# Designing a minibinder for E2 family protein E

The target is bacterial E2 family protein E.

Target sequence: MSLLPRQDRRYLDGRGITVREVIEGGKKGVILTGITLPKGKYQVAQADILILLPPSYPEVAPDMFYAVPHLKLLAGQREPRCTQARQAFDGQNWQRWSRHNNQWRPGTDGIWTMLKRVEEALEVAAWSYAGIWVMV

Starting binder sequence: KKKLSKKDKEILKEFAKIDKALDIIADEAESLEGIDPKLSKEYYFLYFEGEKKLVKAQKAFLKKNGYSDPEDVARHQ

Backbone model:
Amino acid sequence: MSLLPRQDRRYLDGRGITVREVIEGGKKGVILTGITLPKGKYQVAQADILILLPPSYPEVAPDMFYAVPHLKLLAGQREPRCTQARQAFDGQNWQRWSRHNNQWRPGTDGIWTMLKRVEEALEVAAWSYAGIWVMV
Amino acid sequence: KKKLSKKDKEILKEFAKIDKALDIIADEAESLEGIDPKLSKEYYFLYFEGEKKLVKAQKAFLKKNGYSDPEDVARHQ
Repeated sequence: MSLLPRQDRRYLDGRGITVREVIEGGKKGVILTGITLPKGKYQVAQADILILLPPSYPEVAPDMFYAVPHLKLLAGQREPRCTQARQAFDGQNWQRWSRHNNQWRPGTDGIWTMLKRVEEALEVAAWSYAGIWVMV
Repeated sequence: KKKLSKKDKEILKEFAKIDKALDIIADEAESLEGIDPKLSKEYYFLYFEGEKKLVKAQKAFLKKNGYSDPEDVARHQ
């Protein structure tokens, strides 16, 4: 039985995204494999994204997301801000992206919402520290 | 592509000041996680709202001055 509602799975299928579902140590995780990163901004072209589902998902929002490999910006040769924490899960050590959700609509929002927020975070982080702004 | 004016260089210095202020907010958010989780989340929220605004302003600056990205600016100094 899937950890995700039918609408989430239809959304991910429509995006062509492969999903792995893992239950470990009382945590429910969905791993979105091979998420395309903003071109030319990170040291890799794709990453796996882990979202940990709260017990009452989708009534309660997931809080943060996690990446493998640990993403590093080519500009400045460093990890994005607020990604220093790590989370062990599914035999890997995931890079935590400390992004919090203060707006969640039970019955409407789901993994599609989380993926949109992941994509926005990856895009914004790719611009927020370019090195030039501190060297002027 | 043109060499930046004095006014434009001052704008870049303001971006750098804002970026540094955002670093301080992010550091505070992280240090509060084990102390006051609710306040930590508020500081994270302030950081990401500020980050989005800064990136928007940076993109507008690059577009106005005909640069493709921040490294392009550095190459033309």

All structures and binding outcomes here are computed predictions, not measurements.

## The middle of the interface

Would the binder changes D23->E and E51->D, made together, hurt its predicted hold on the target?

No, they likely have no real effect, so the starting design remains the incumbent, the best so far. E23 loses the salt bridge that D23 makes with target R81, while D51 leaves target V124 and S128 to pair with that arginine. The binder shifts, and one acid may simply be covering for the other.

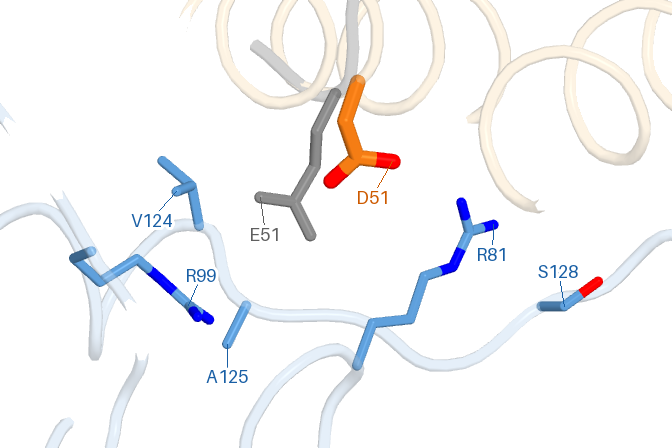
Binder change E51->D, with the old side chain in gray, the new one in orange, and target residues including R81, V124 and S128 in blue. Throughout, dashed lines are the polar contacts of just the one model drawn; some don't hold up in repeat predictions, and the text doesn't count them.

Does the F48->I variant gain or lose affinity for the target?

Neither; predicted affinity is about the same, and F48 stays. From helix 2 of the binder, its ring lies against target C82, S98 and R99. The smaller isoleucine reaches only R99, at no apparent cost in this design.

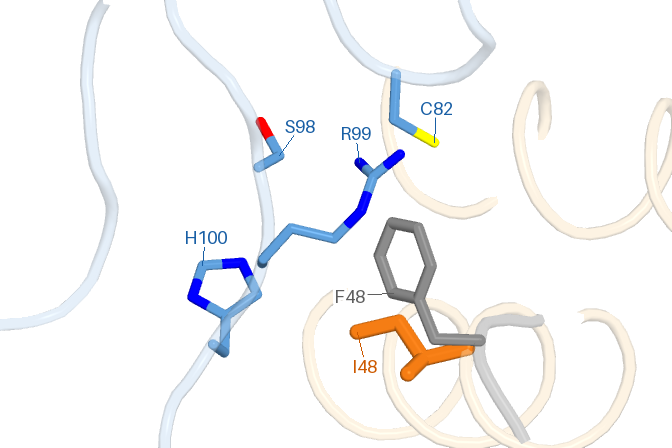
F48->I beside target C82, S98, R99 and H100.

If the incumbent acquires F45->P, which way does binding move?

Probably nowhere in the prediction, so the change is dropped. Proline gives up the ring's contact with target N102 and can strain a helix. The binder shifts, with its K59 and L62 leaving target W127, but new helix 1 contacts with target S128, A130 and V136 may compensate.

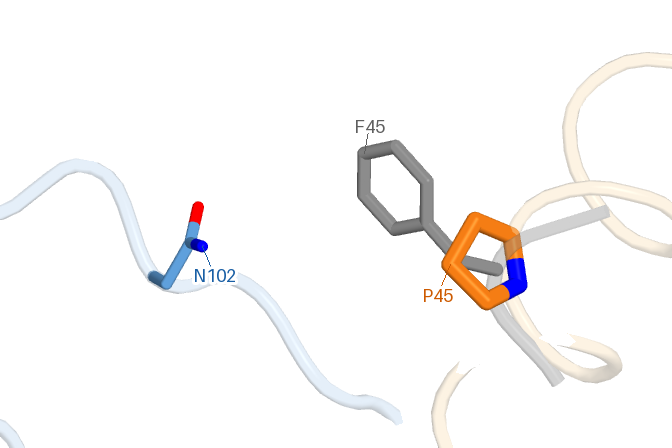
F45->P beside target N102.

Would E51->F together with K59->N loosen the binder's grip?

No, little effect is predicted, and neither is kept. F51 trades target V124 and S128 for R81 and A126, while N59 loses the lysine's salt bridge to target E123 and its packing against W127. The binder again shifts and gains helix 1 contacts, which may offset these losses.

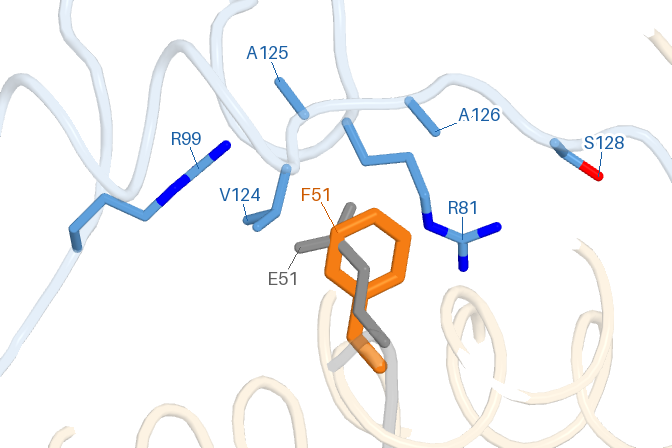
E51->F among target R81, V124, A126 and S128.

Is affinity gained or lost with F48->L?

The variant is predicted to lose affinity, so F48 stays. Leucine keeps the hydrophobic character but lacks the ring that meets target C82, S98 and R99. The variant cannot be placed reliably on the target, so contacts cannot explain why it fares worse than isoleucine.

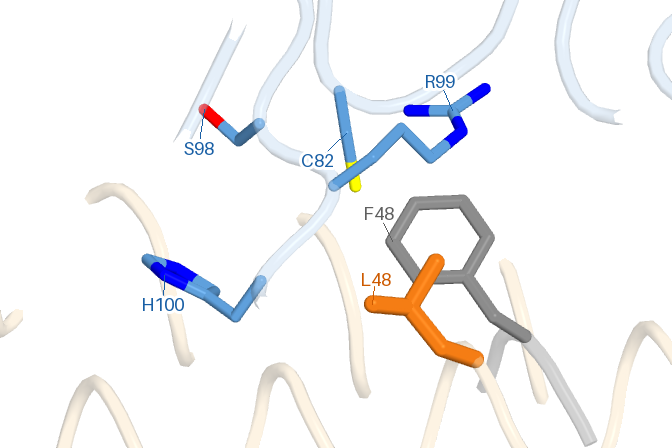
F48->L with target C82, S98, R99 and H100.

## Around target R81 and H100

Suppose the incumbent takes on Y47->E: where does binding go?

Sharply upward in the prediction, and this variant becomes the incumbent. Like tyrosine, the glutamate on helix 2 rests against target R81 and C82, but it adds a salt bridge to R81. Binder L22 and A26 also close in on that arginine, and binder K41 pairs with target D63. The gain may reflect this broader settling as much as the new charge.

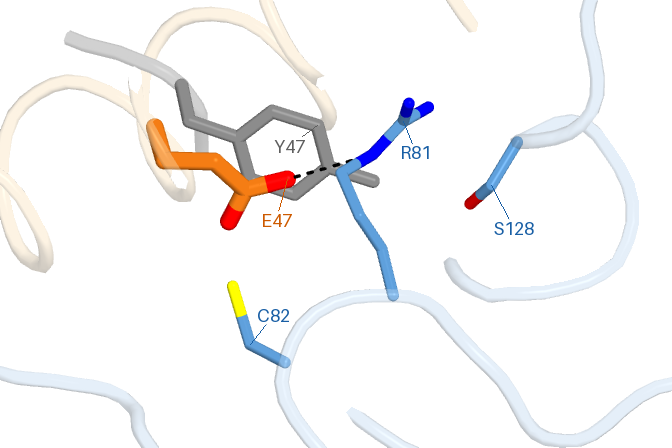
Y47->E beside target R81, C82 and S128.

Would Y44->K hurt how this binder sticks?

Yes, it is predicted to hurt badly, and Y44 stays. The tyrosine touches target M64, C82 and S98. Lysine keeps only S98 and brings its positive charge close to target R96, so repulsion and lost packing are both plausible causes.

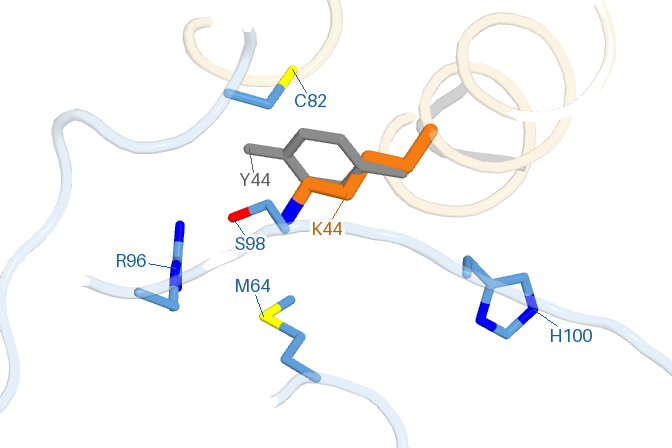
Y44->K among target M64, C82, R96 and S98.

Does F45->I raise or lower affinity?

It raises predicted affinity and is carried forward. Isoleucine touches target H100 and N102, just as phenylalanine does in the incumbent. Nearby, binder Y44 exchanges target M64 for H100, and binder K41 loses its bridge to target D63. A compact side chain may fit this loop better, though the contacts offer no clear reason.

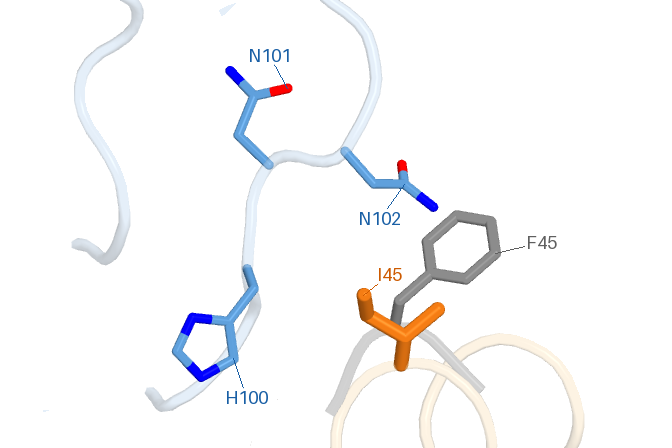
F45->I beside target H100, N101 and N102.

Which direction would binding take with A26->M?

It is predicted to stay flat, so A26 remains. This helix 1 alanine already touches target R81. Methionine extends the contact to C82, which suggests there is room for a longer side chain but little to gain from it.

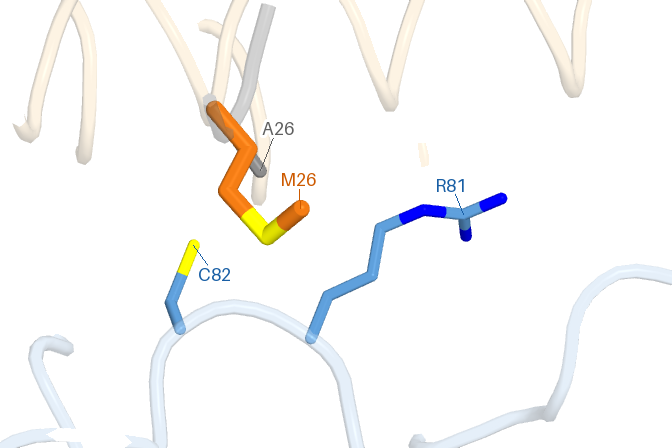
A26->M beside target R81 and C82.

Would F48->M weaken the binder's hold?

Yes, a large loss is predicted, and the change is rejected. In the incumbent, F48 spans target R99 and the helical residues E120, A121 and V124. Methionine retains only R99, suggesting that a flexible chain cannot replace the broad, rigid ring across this surface.

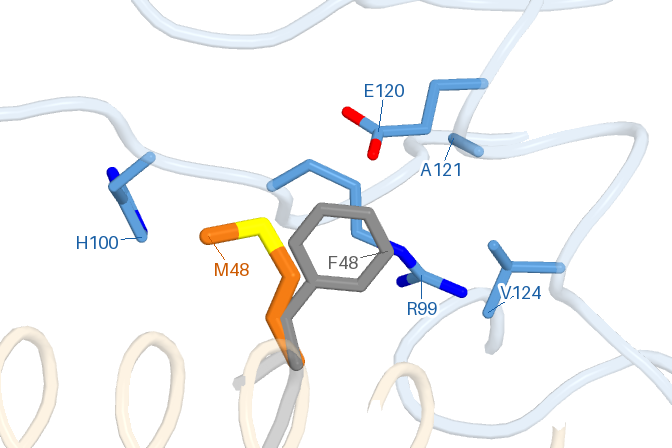
F48->M among target R99, E120, A121 and V124.

Does a variant with both E47->Y and F61->V gain or lose affinity?

Neither; computed affinity holds about level, and the incumbent stands. Y47 keeps contact with target R81 and C82 and hydrogen-bonds to R81, while V61 loses a glancing touch on target W133. Restoring tyrosine might be expected to undo the earlier gain, but the background now differs and a second change comes with it. The contacts do not settle why nothing is lost overall.

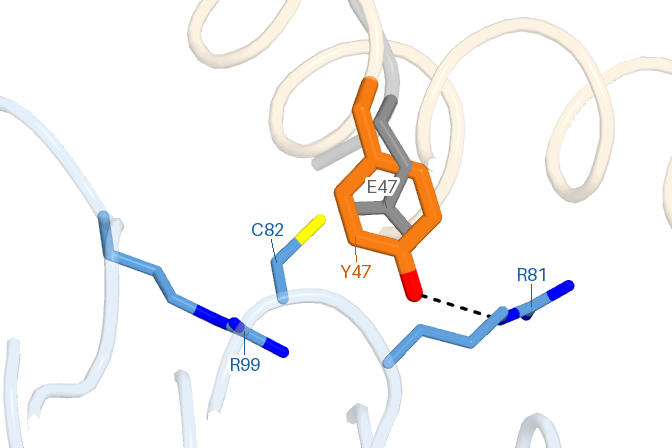
E47->Y beside target R81, C82 and R99.

If D19->S and Y44->T arrive together, which way does binding move?

Upward, the prediction says, and both enter the incumbent. On helix 1, S19 replaces a salt bridge to target R81 with a hydrogen bond, keeps the bond to the backbone of target A130 and adds one to that of S128. T44 stays against target C82, leaves S98 and hydrogen-bonds to H100. Binder L54 now reaches target S128 too. Small hydroxyl side chains may allow a closer fit, but this round cannot credit either change alone.

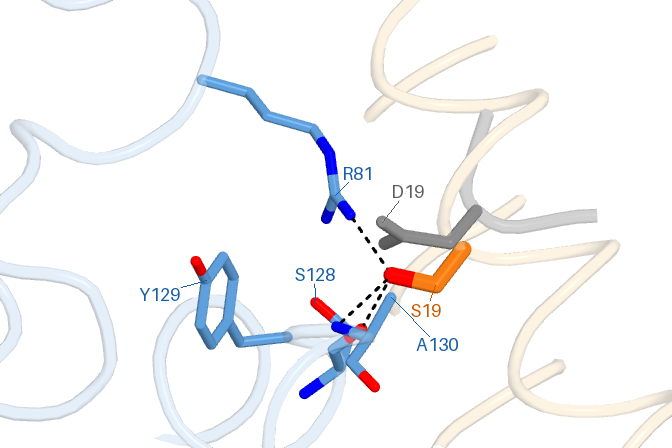
D19->S among target R81, S128, Y129 and A130.

## Helix 2 and its neighbors

Would K52->I harm binding to the target?

No, the model shows no real effect, and K52 stays. Both side chains lie against target E120 and V124. Lysine probably contributes through its hydrocarbon stem here, a role isoleucine can also fill.

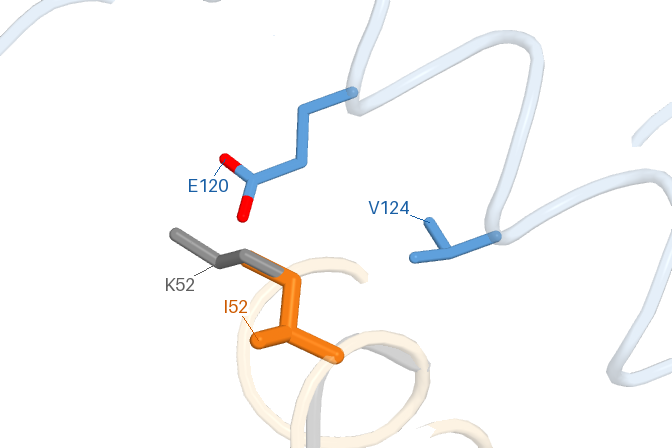
K52->I beside target E120 and V124.

Does affinity rise or fall with E47->Q?

Neither; it is predicted to be about unchanged, and E47 is retained. Glutamine loses the salt bridge to target R81 but still rests against it, and also touches C82. A negative charge at this binder position therefore seems dispensable in the current design.

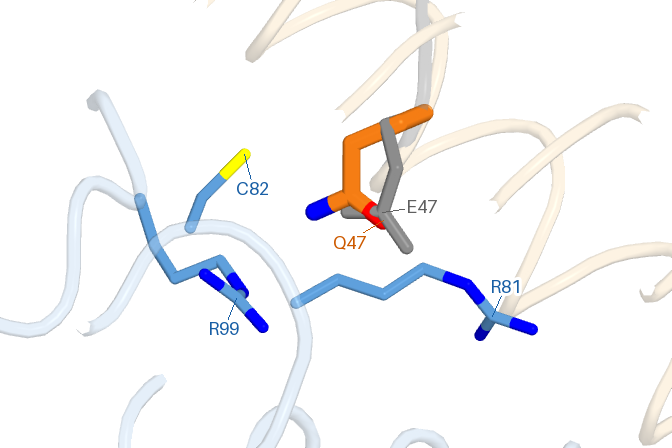
E47->Q beside target R81, C82 and R99.

## Facing target W127 through W133

Where would binding go if the incumbent acquired E30->L and Q58->I?

Steeply downward in the prediction, so neither is kept. On helix 1, L30 touches target Q84 as glutamate does. On helix 2, I58 meets target Y129 in place of W133, and the binder shifts, its S19 and L54 losing their contacts with target S128. The rearrangement casts suspicion on position 58, but the paired changes cannot be separated.

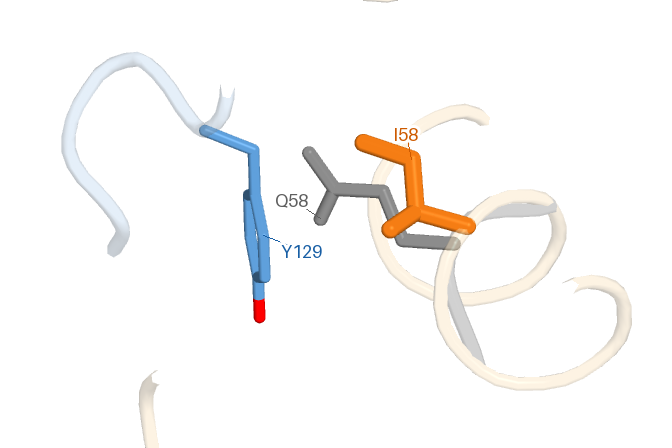
Q58->I near target Y129, with the old binder laid onto the new pose.

Would L54->S hurt the binder's attachment?

Yes, it is predicted to hurt, and L54 stays. Leucine rests against target S128, whereas serine makes no lasting contact. Binder E51 gains a hydrogen bond to S128, apparently too little to replace the lost packing.

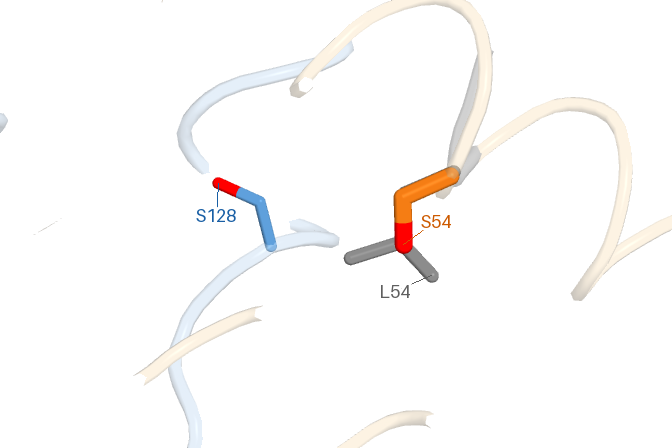
L54->S beside target S128.

Does pairing S19->F with Q58->N add or cost affinity?

It costs a great deal of predicted affinity, and the incumbent stands. F19 presses against target S128 and Y129 but has no hydroxyl to bond to the backbone of S128 and A130. The shorter N58 leaves target W133 and only grazes Y129. As the binder shifts, its V55 also loses target V124 and W127. Either change, or both, could be responsible.

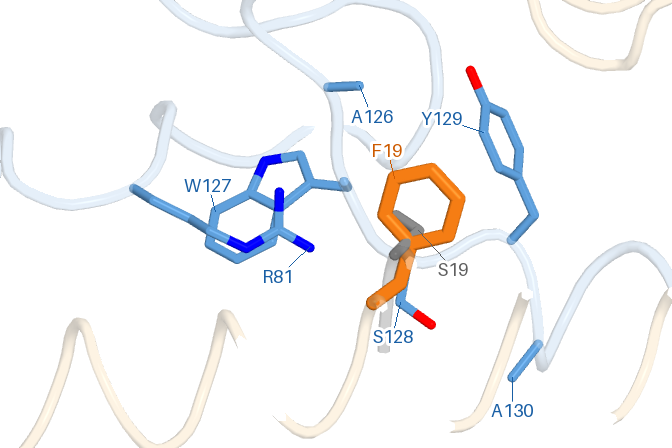
S19->F among target R81, S128, Y129 and A130.

With L62->E added to the incumbent, which way would binding head?

Far downward, according to the model, so L62 remains. Leucine lies against target W127 and W133, whose large rings suit a hydrophobic partner. Glutamate instead hydrogen-bonds to target Y129, and the displaced binder loses contacts with target S128. A charged group appears a poor match for the tryptophan patch.

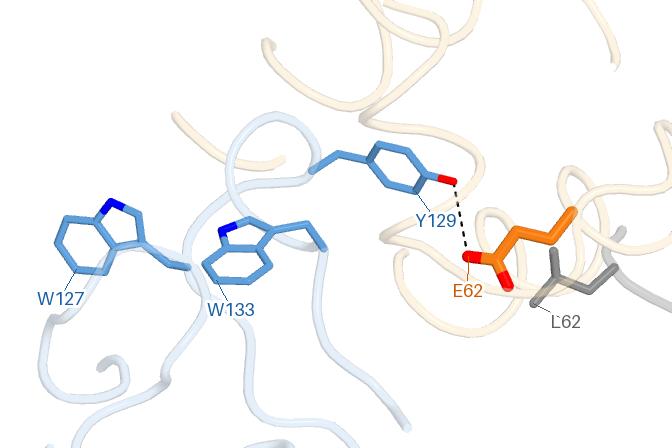
L62->E beside target W127, Y129 and W133.

Would V55->R make the binder stick less well?

Yes, much less well in the prediction, and V55 stays. Valine nestles among target V124, W127 and S128. Arginine keeps V124 and gains a salt bridge to target E123, but leaves W127 and S128 and approaches the like charge of target K41. The binder shifts, suggesting that bulk and repulsion outweigh the new pairing.

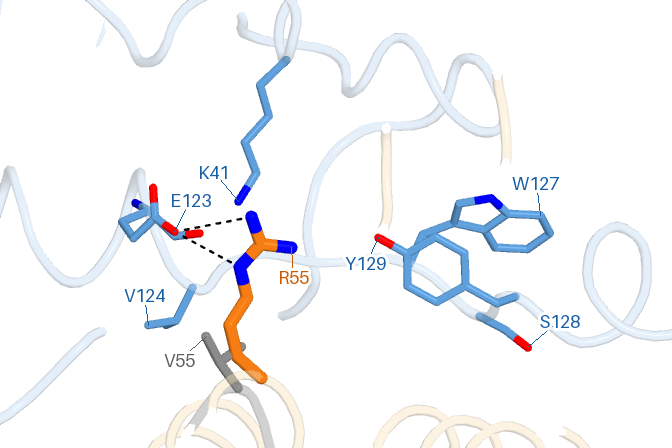
V55->R among target K41, E123, V124, W127 and S128.

## The interface as a whole

The best design carries D19->S, Y44->T, F45->I and Y47->E. It is predicted to bind far better than the start, and its interface is modelled with confidence.

Final binder sequence: KKKLSKKDKEILKEFAKISKALDIIADEAESLEGIDPKLSKEYTILEFEGEKKLVKAQKAFLKKNGYSDPEDVARHQ

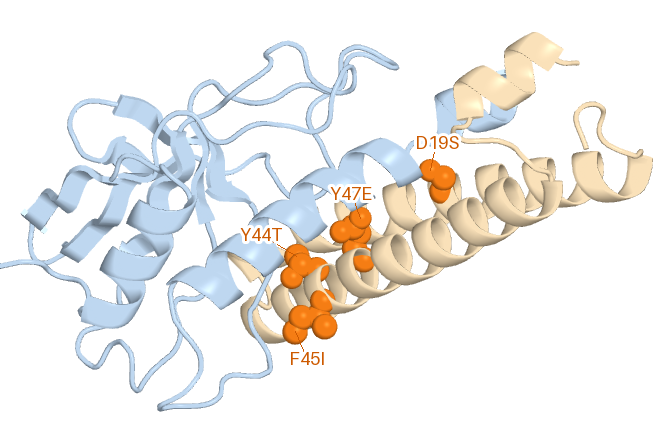
The final complex, with the target in pale blue, the binder in pale orange and side chains that differ from the start as orange spheres.

The predictions favor a hydrophobic face on binder helix 2: F48 across target R99, A121 and V124, L54 against S128, a compact V55 beside W127, and L62 against W127 and W133. Binder L12, F15, Q58 and P70 also meet target W133. Both variants that replace Q58 fare badly, although each carries another change.

Around target R81 and H100, the predictions favor small hydroxyl side chains at binder positions 19 and 44, supported only as a pair, and isoleucine at 45. Binder D23, E47 and E51 form salt bridges with R81, yet glutamine serves about as well at 47. Binder positions 26 and 52 accept the hydrophobic replacements tried, without benefit.

For predicted binding, the changes to avoid in the binder are lysine at 44, leucine or methionine at 48, serine at 54, arginine at 55 and glutamate at 62. A new salt bridge or hydrogen bond does not appear to repay lost packing along the target's stretch from V124 to W133.